# Side-chain changes in a minibinder against an ArnR1-like winged helix domain

A tryptophan on one of the target's helices is the most distinctive residue of this site, a broad aromatic ring among mostly polar and charged neighbours. The target is an ArnR1-like winged helix-turn-helix domain-containing protein, and the binder is an 89-residue helical miniprotein.

Target sequence: MRGPESRSRWEIILDILRVTSEGEGRAKKTRIMQYAYLDWRNFQRHFGFLQEKEFISDHTDPKEGTSYYLTERGIDLMGRLNAVQKMLR

Starting binder: QKKLKFNKSMKAIFKLVKENPELDDVVDDLMDFMLNSPDFDPNGDITDDEFDDFLLDAVKAFYETFAKTGDPEKGYKEAFKALEKAKSQ

Computed backbone of the complex, before any changes:
């Protein structure tokens, strides 16, 4: 039985997508993990899945390092999950 | 998974990165090493709290060395040395 404060997998994915999107192409992993409220193992599992399925991609700059952004697939996924969340409210 | 309440070590890491934005990639690099190196925790014995403590120690080692030398490569060397010491305990 899940407590009333539990996030399902899709809610966690939506939180990661939202935080990544809010970084406007400049998001860092530590910031995504921090603002999605995930420990390192859960973060790696879900963020790794999103990278593997090409919902999130990266860009590496010599000065700024690696930053993360939503692909078109990721933007579409975020929109669909956001719509589901609204329907369930 | 409900929104995680971060422990003291993670809060300290987030504060360091907030105050020193150049540390963001360093934390990401060290976290990726700790999660993905087959040699760091081959048996999965490190608890979540121990992981966070080890990460904080490594970030501090980087920060202190970089503050003294201005050399990020020396900072990484000391950070990885701190992780090796923690692993052997």
């Amino acid at each position: 039985m899940r407590g009333p404060e539990s996030r399902s997998r899709w809610e966690i994915i939506l939180d990661i997508l939202r935080v990544t999107s809010e970084g406007e192409g400049r998001a860092k992993k530590t910031r995504i993990m921090q603002y999605a409220y995930l420990d390192w193992r859960n973060f790696q599992r879900h963020f790794g899945f999103l990278q593997e399925k090409e919902f999130i991609s990266d860009h590496t700059d010599p000065k700024e390092g690696t930053s993360y952004y939503l692909t078109e697939r990721g933007i579409d996924l975020m929109g669909r999950l956001n719509a589901v969340q609204k329907m369930l409210r | 998974q409900k929104k995680l309440k971060f422990n003291k070590s993670m809060k300290a890491i987030f504060k360091l990165v907030k105050e020193n934005p150049e540390l963001d990639d360093v934390v990401d690099d060290l976290m990726d090493f700790m999660l993905n190196s087959p040699d760091f925790d081959p048996n999965g014995d490190i608890t979540d709290d121990e992981f966070d403590d080890f990460l904080l120690d490594a970030v501090k080692a980087f920060y202190e060395t970089f503050a003294k030398t201005g050399d990020p490569e020396k900072g990484y060397k000391e950070a990885f040395k701190a992780l090796e010491k923690a692993k052997s305990q």

Nothing here is measured: every structure and every effect on binding comes from a prediction. Each mutant is made from, and compared with, the parent sequence, meaning the best design so far.

## 1. Asp52Met

Binder Asp52, in helix 3, grazes target Trp40. In the Asp52Met mutant, the predicted interaction is greatly weakened. No reliable placement of the binder emerges, and the faint original contact does not explain so large a loss.

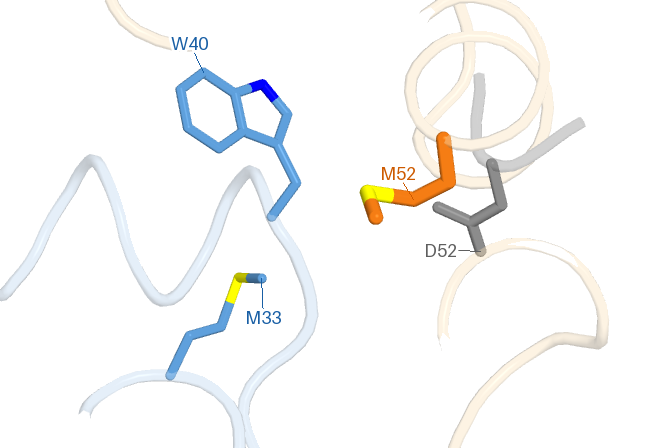
Asp52Met, with the old side chain in gray, the new one in orange, and target Met33 and Trp40 in blue. In every panel, a dashed line is a polar contact in that particular model; some don't hold up in repeat predictions, and the text doesn't count them.

## 2. Phe6Met

Phe6, in the binder's opening loop, rests against target Gln34 and Tyr37. With methionine here, modelled binding is far weaker than that of the parent sequence. The complex becomes uncertain, perhaps because a flexible chain cannot supply the flat surface of a ring.

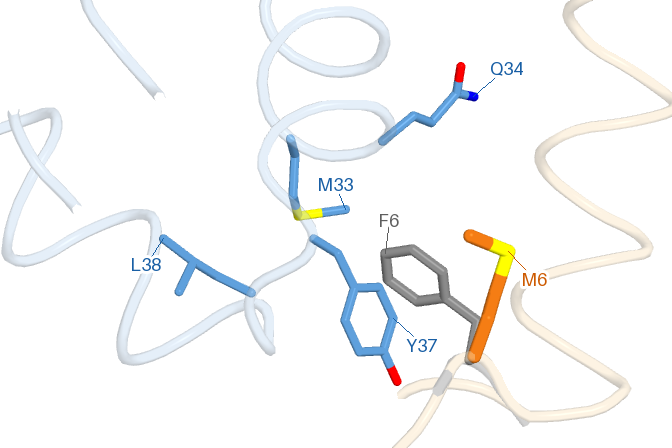
Phe6Met beside target Met33, Gln34, Tyr37 and Leu38.

## 3. Asp25Tyr

Binder Asp25, in helix 2, lightly brushes Gly65 and Thr66 on a target strand. On this prediction, Asp25Tyr would make binding much weaker. The binder finds no dependable position. Losing a negative charge near the target's lysines may be responsible, and the added bulk could contribute.

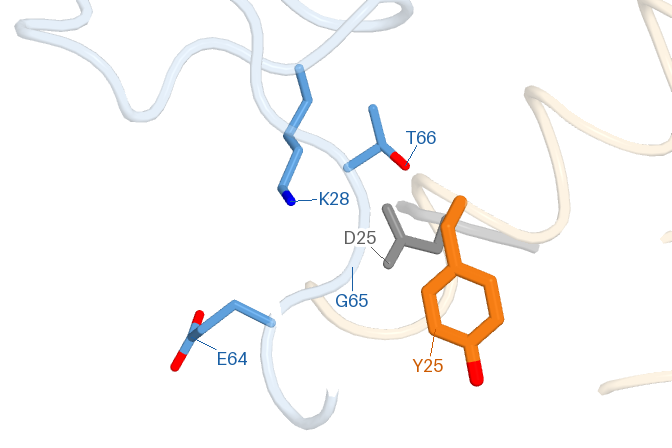
Asp25Tyr near target Lys28, Glu64, Gly65 and Thr66.

## 4. Asp24Glu

Binder Asp24, also in helix 2, lies against target Lys28 and hydrogen-bonds to Thr30. Predicted affinity for Asp24Glu shows a decline from the parent sequence, with no clear binding arrangement. Glutamate keeps the charge but adds a carbon, which suggests that reach matters here.

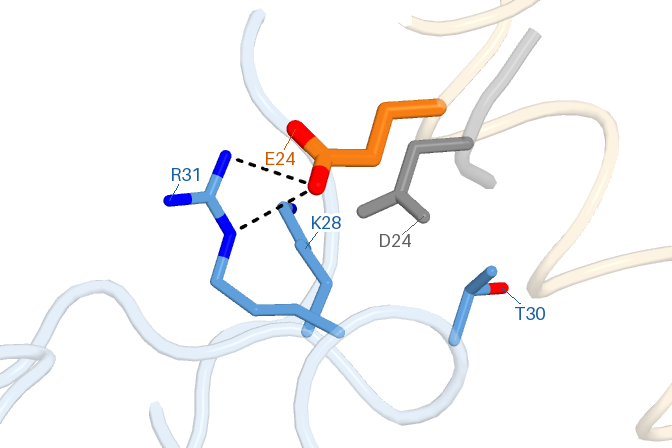
Asp24Glu with target Lys28, Thr30 and Arg31.

## 5. Phe14Leu

Phe14, in binder helix 1, presses against target Met33 and Gln34. Set against the parent sequence, Phe14Leu is judged far worse in computed binding. Its placement is unresolved. Leucine is still hydrophobic, but probably covers too little of this stretch of target helix.

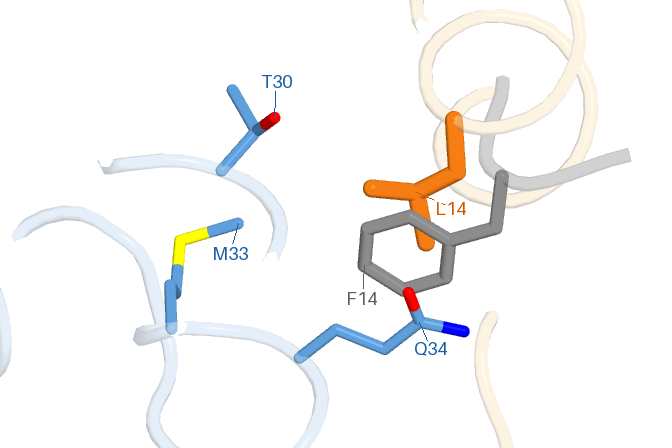
Phe14Leu beside target Thr30, Met33 and Gln34.

## 6. Phe6Leu

Leucine replaces binder Phe6, the loop ring lying on target Gln34 and Tyr37. For this mutant, expected affinity is far lower. As with methionine, no trustworthy complex forms in the model, so hydrophobicity alone seems insufficient at this position.

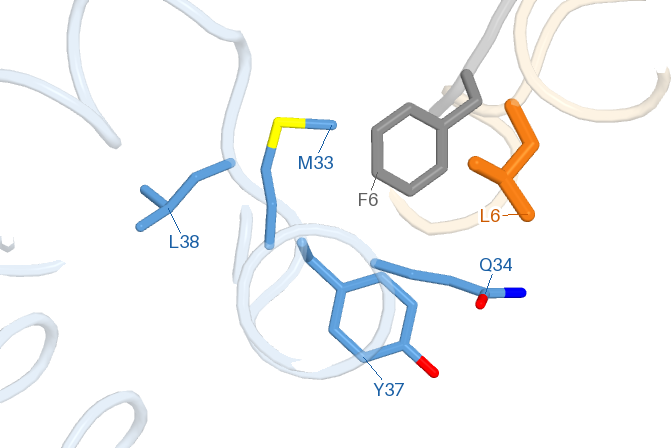
Phe6Leu among target Met33, Gln34, Tyr37 and Leu38.

## 7. Asp28Gly

Binder Asp28, in helix 2, sits against target Lys29. In the Asp28Gly mutant, the predicted interaction is strengthened, and this becomes the parent sequence.

Gly28 hardly reaches Lys29, but binder Phe14 now meets target Thr30, and binder Gln1 hydrogen-bonds to the backbone of target Arg7. Glycine usually costs a helix some stability, yet here removing the side chain may let the surfaces fit more closely.

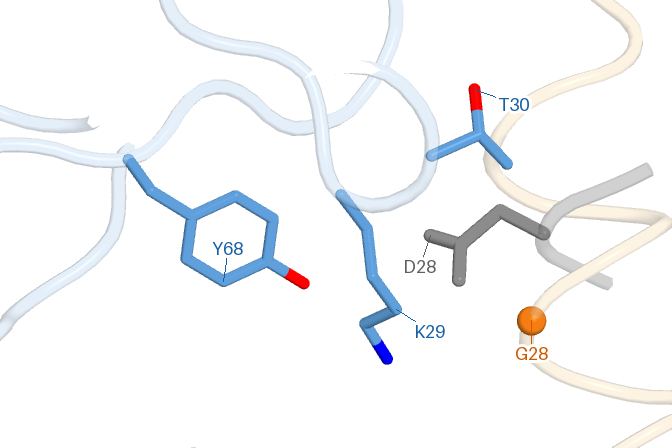
Asp28Gly near target Lys29, Thr30 and Tyr68.

## 8. Met31Gly

Met31, in binder helix 2, contacts target Trp40 and Phe43. With glycine in its place, modelled binding is weaker than that of the parent sequence, so methionine stays.

The Gly31 backbone hydrogen-bonds to Trp40, while binder Gln1 loses its contacts with target Arg7 and Glu11. In this background, the new bond apparently does not repay the lost packing.

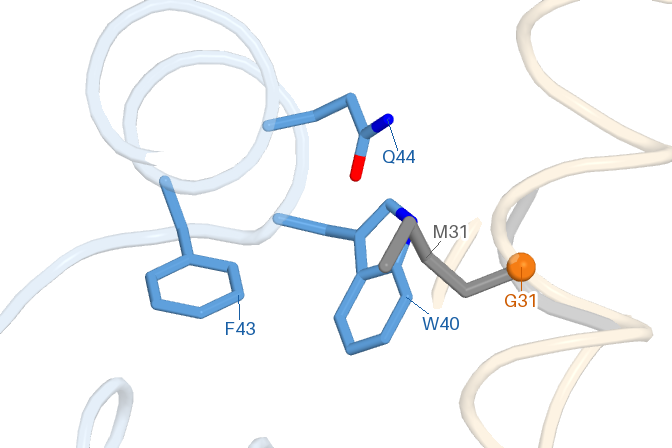
Met31Gly with target Trp40, Phe43 and Gln44.

## 9. Asp32Gln

Binder Asp32, in helix 2, hydrogen-bonds to target Gln44. On this prediction, Asp32Gln would make binding stronger, and the change is carried forward.

Gln32 only skims Gln44, and binder Gln1 lets go of target Arg7 and Glu11. However, binder Asp24 and Asp25 both gain salt bridges to target Lys29. The benefit plausibly lies in these charge pairs, about two helical turns from the change itself.

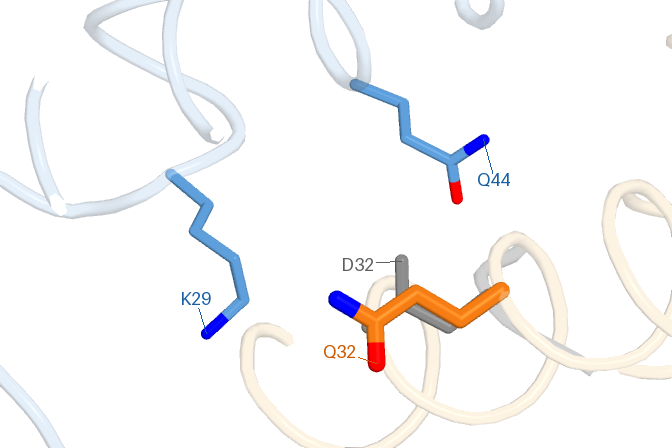
Asp32Gln with target Lys29 and Gln44.

## 10. Phe6His

Binder Phe6 still leans from its loop onto target Gln34 and Tyr37. Predicted affinity for Phe6His shows no real departure from the parent sequence, which keeps phenylalanine.

His6 retains both contacts and adds a hydrogen bond to the backbone of target Leu38. Together with the methionine and leucine results, this suggests that the position needs a flat ring.

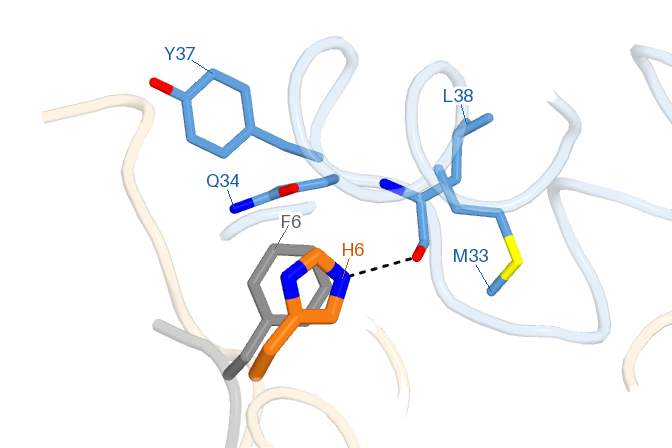
Phe6His beside target Met33, Gln34, Tyr37 and Leu38.

## 11. Met31Gly

Binder Met31, lying against target Trp40 and Phe43, is changed to glycine in a parent sequence that now carries Gln32. The mutant's computed binding is judged better, and it becomes the parent sequence.

The Gly31 backbone again bonds to Trp40, but this time the binder shifts. Its Met10 meets target Asp39, Gln32 settles against target Gln44, and the Ile46 backbone bonds to target Arg41. Hydrogen bonds from binder Asn36 to Gln44 and binder Asp52 to Trp40 are lost. Only position 32 differs from mutant 8, so glutamine there seems to let the binder use the space that glycine leaves.

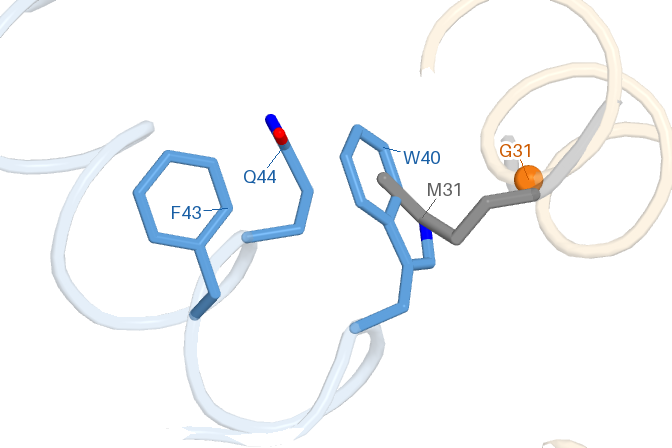
Met31Gly near target Trp40, Phe43 and Gln44.

## 12. Asp41Ala

Binder Asp41, in the loop between helices 2 and 3, makes glancing contact with target Arg41. For Asp41Ala, expected affinity is far below that of the parent sequence.

Ala41 remains a marginal contact, but binder Met10 leaves target Asp39 and the salt bridges to target Lys29 disappear. The acid may help orient the binder through attraction to Arg41, though local contacts do not explain these distant losses.

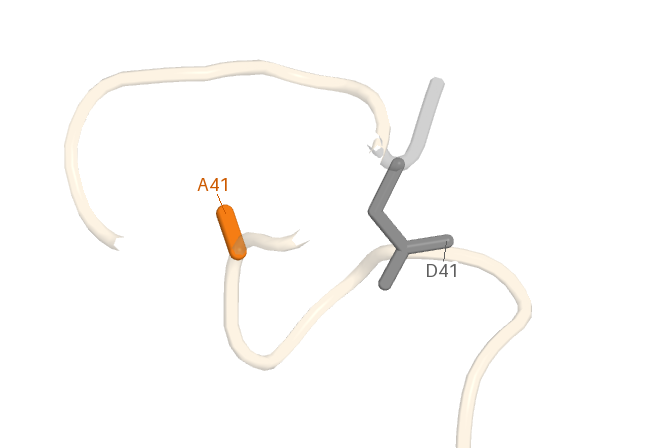
Asp41Ala, with the old binder laid onto the new pose and no target residue close enough to draw.

## 13. Asp25Asn

Binder Asp25 now forms a salt bridge from helix 2 to target Lys29 and a hydrogen bond to the backbone of target Thr66. In the Asp25Asn mutant, the predicted interaction is severely weakened, leaving the binder's position in doubt. Asparagine is similar in size but neutral, so charge is the likely requirement, consistent with the tyrosine result.

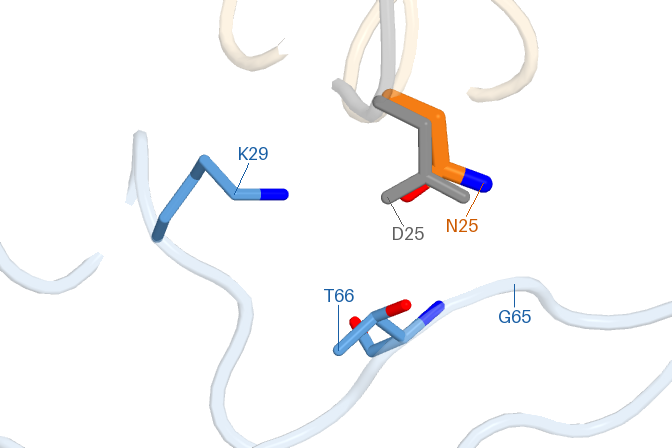
Asp25Asn laid onto the parent sequence's pose, with target Lys29, Gly65 and Thr66.

## 14. Phe14His

From helix 1, binder Phe14 covers target Thr30, Met33 and Gln34. With histidine here, modelled binding is much weaker than that of the parent sequence. No convincing arrangement is found. Since leucine also fares badly, the position appears to need a ring that is both large and nonpolar.

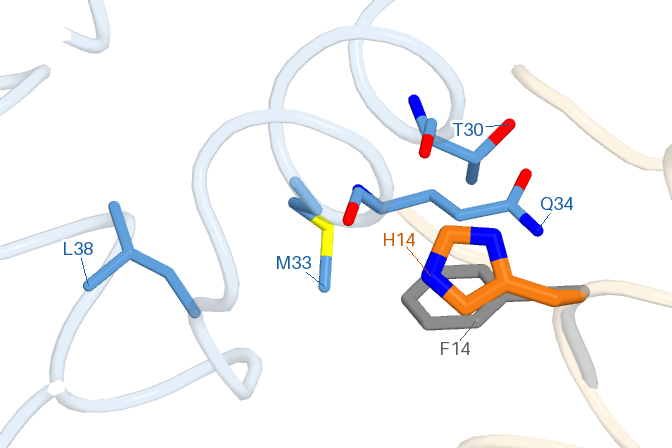
Phe14His laid onto the parent sequence's pose, with target Thr30, Met33, Gln34 and Leu38.

## 15. Met10Lys

Met10, in binder helix 1, rests on target Asp39. On this prediction, Met10Lys would make binding far weaker.

Lys10 only grazes target Leu38, Asp39 and Trp40, forming no salt bridge. Binder Val27 and Asp48 gain contacts with Trp40 and Asp39 respectively, but binder Phe6 loses Leu38, Val17 loses target Thr30, and Asp24 loses its bridge to target Lys29. A charged tip may be hard to accommodate here, even with an acid nearby.

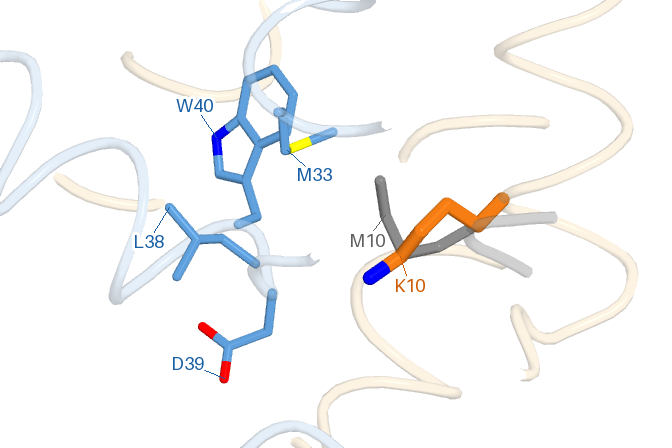
Met10Lys among target Met33, Leu38, Asp39 and Trp40.

## 16. Thr47Gln

Binder Thr47, in the loop just before helix 3, hydrogen-bonds through its backbone to target Arg41. Predicted affinity for Thr47Gln declines from the parent sequence.

That bond survives, binder Met10 reaches target Met33, and binder Gln32 bonds to target Gln44, but the salt bridges to target Lys29 are lost. Threonine often caps the start of a helix, so replacing it may disturb how the binder sits.

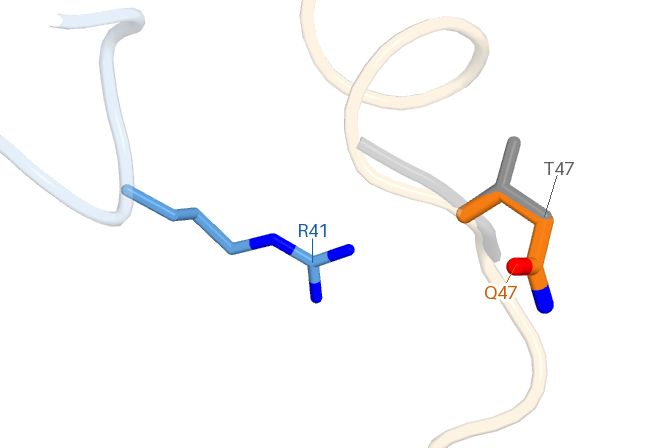
Thr47Gln beside target Arg41.

## 17. Phe6His

In the parent sequence carrying Gly31, binder Phe6 touches target Leu38 as well as Gln34 and Tyr37. Compared with it, Phe6His is judged better in computed binding, and the change is kept.

His6 preserves these contacts and hydrogen-bonds to the backbone of Gln34, whereas in mutant 10 its partner is Leu38. The shift that accompanies Gly31 probably places the ring where its polar nitrogen is more useful.

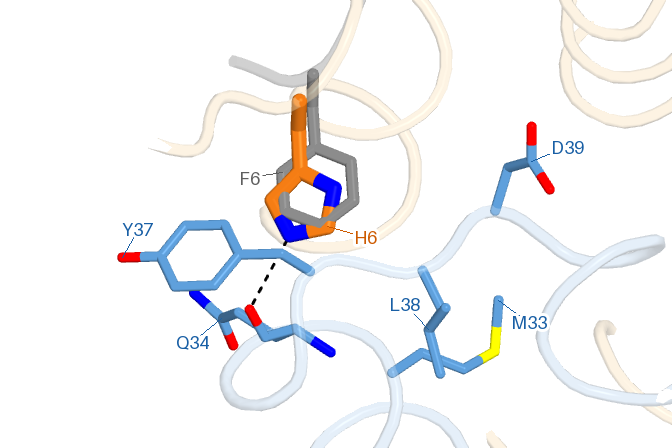
Phe6His with target Met33, Gln34, Tyr37, Leu38 and Asp39.

## What this target wants from a binder

The best design combines Asp28Gly, Asp32Gln, Met31Gly and Phe6His. Its predicted binding is far better than that of the starting binder, and its interface is modelled with confidence.

Final binder: QKKLKHNKSMKAIFKLVKENPELDDVVGDLGQFMLNSPDFDPNGDITDDEFDDFLLDAVKAFYETFAKTGDPEKGYKEAFKALEKAKSQ

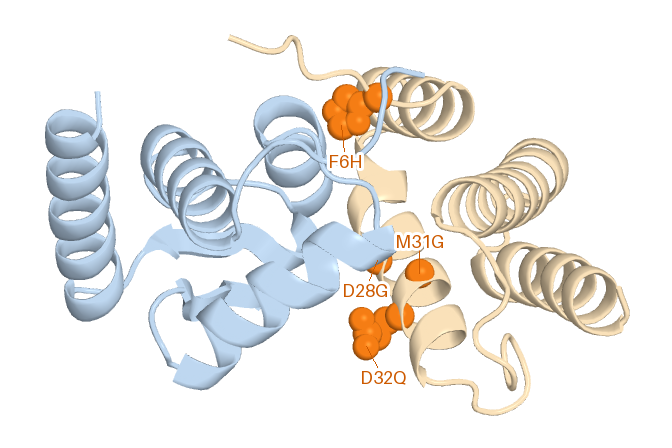
The final complex, with the target in pale blue, the binder in pale orange and the side chains that differ from the start as orange spheres.

The predictions favor rings against the target's Thr30 to Leu38 stretch. Binder position 14 does best with phenylalanine, while position 6 accepts phenylalanine and, in the final background, prefers histidine. They also favor short acids at binder positions 24 and 25, facing target Lys29 and bonding to Thr30 and Thr66.

Further along helix 2, the preference is for glycine at 28, glutamine at 32 and, once that glutamine is present, glycine at 31. Target Trp40 then bonds to the binder's backbone and lies against binder Leu35, Phe51 and Leu55, which are not varied here. Binder Met10 is favored against target Asp39, as are binder Asp41 and Thr47 beside target Arg41, where Asp41 forms a salt bridge in the final model.

The predictions argue against non-aromatic replacements at 6, leucine or histidine at 14, a longer acid at 24, neutral residues at 25 or 41, lysine at 10, glutamine at 47 and methionine at 52. They also caution against assuming that a lightly touching residue is dispensable, or that a change behaves the same way in every parent sequence.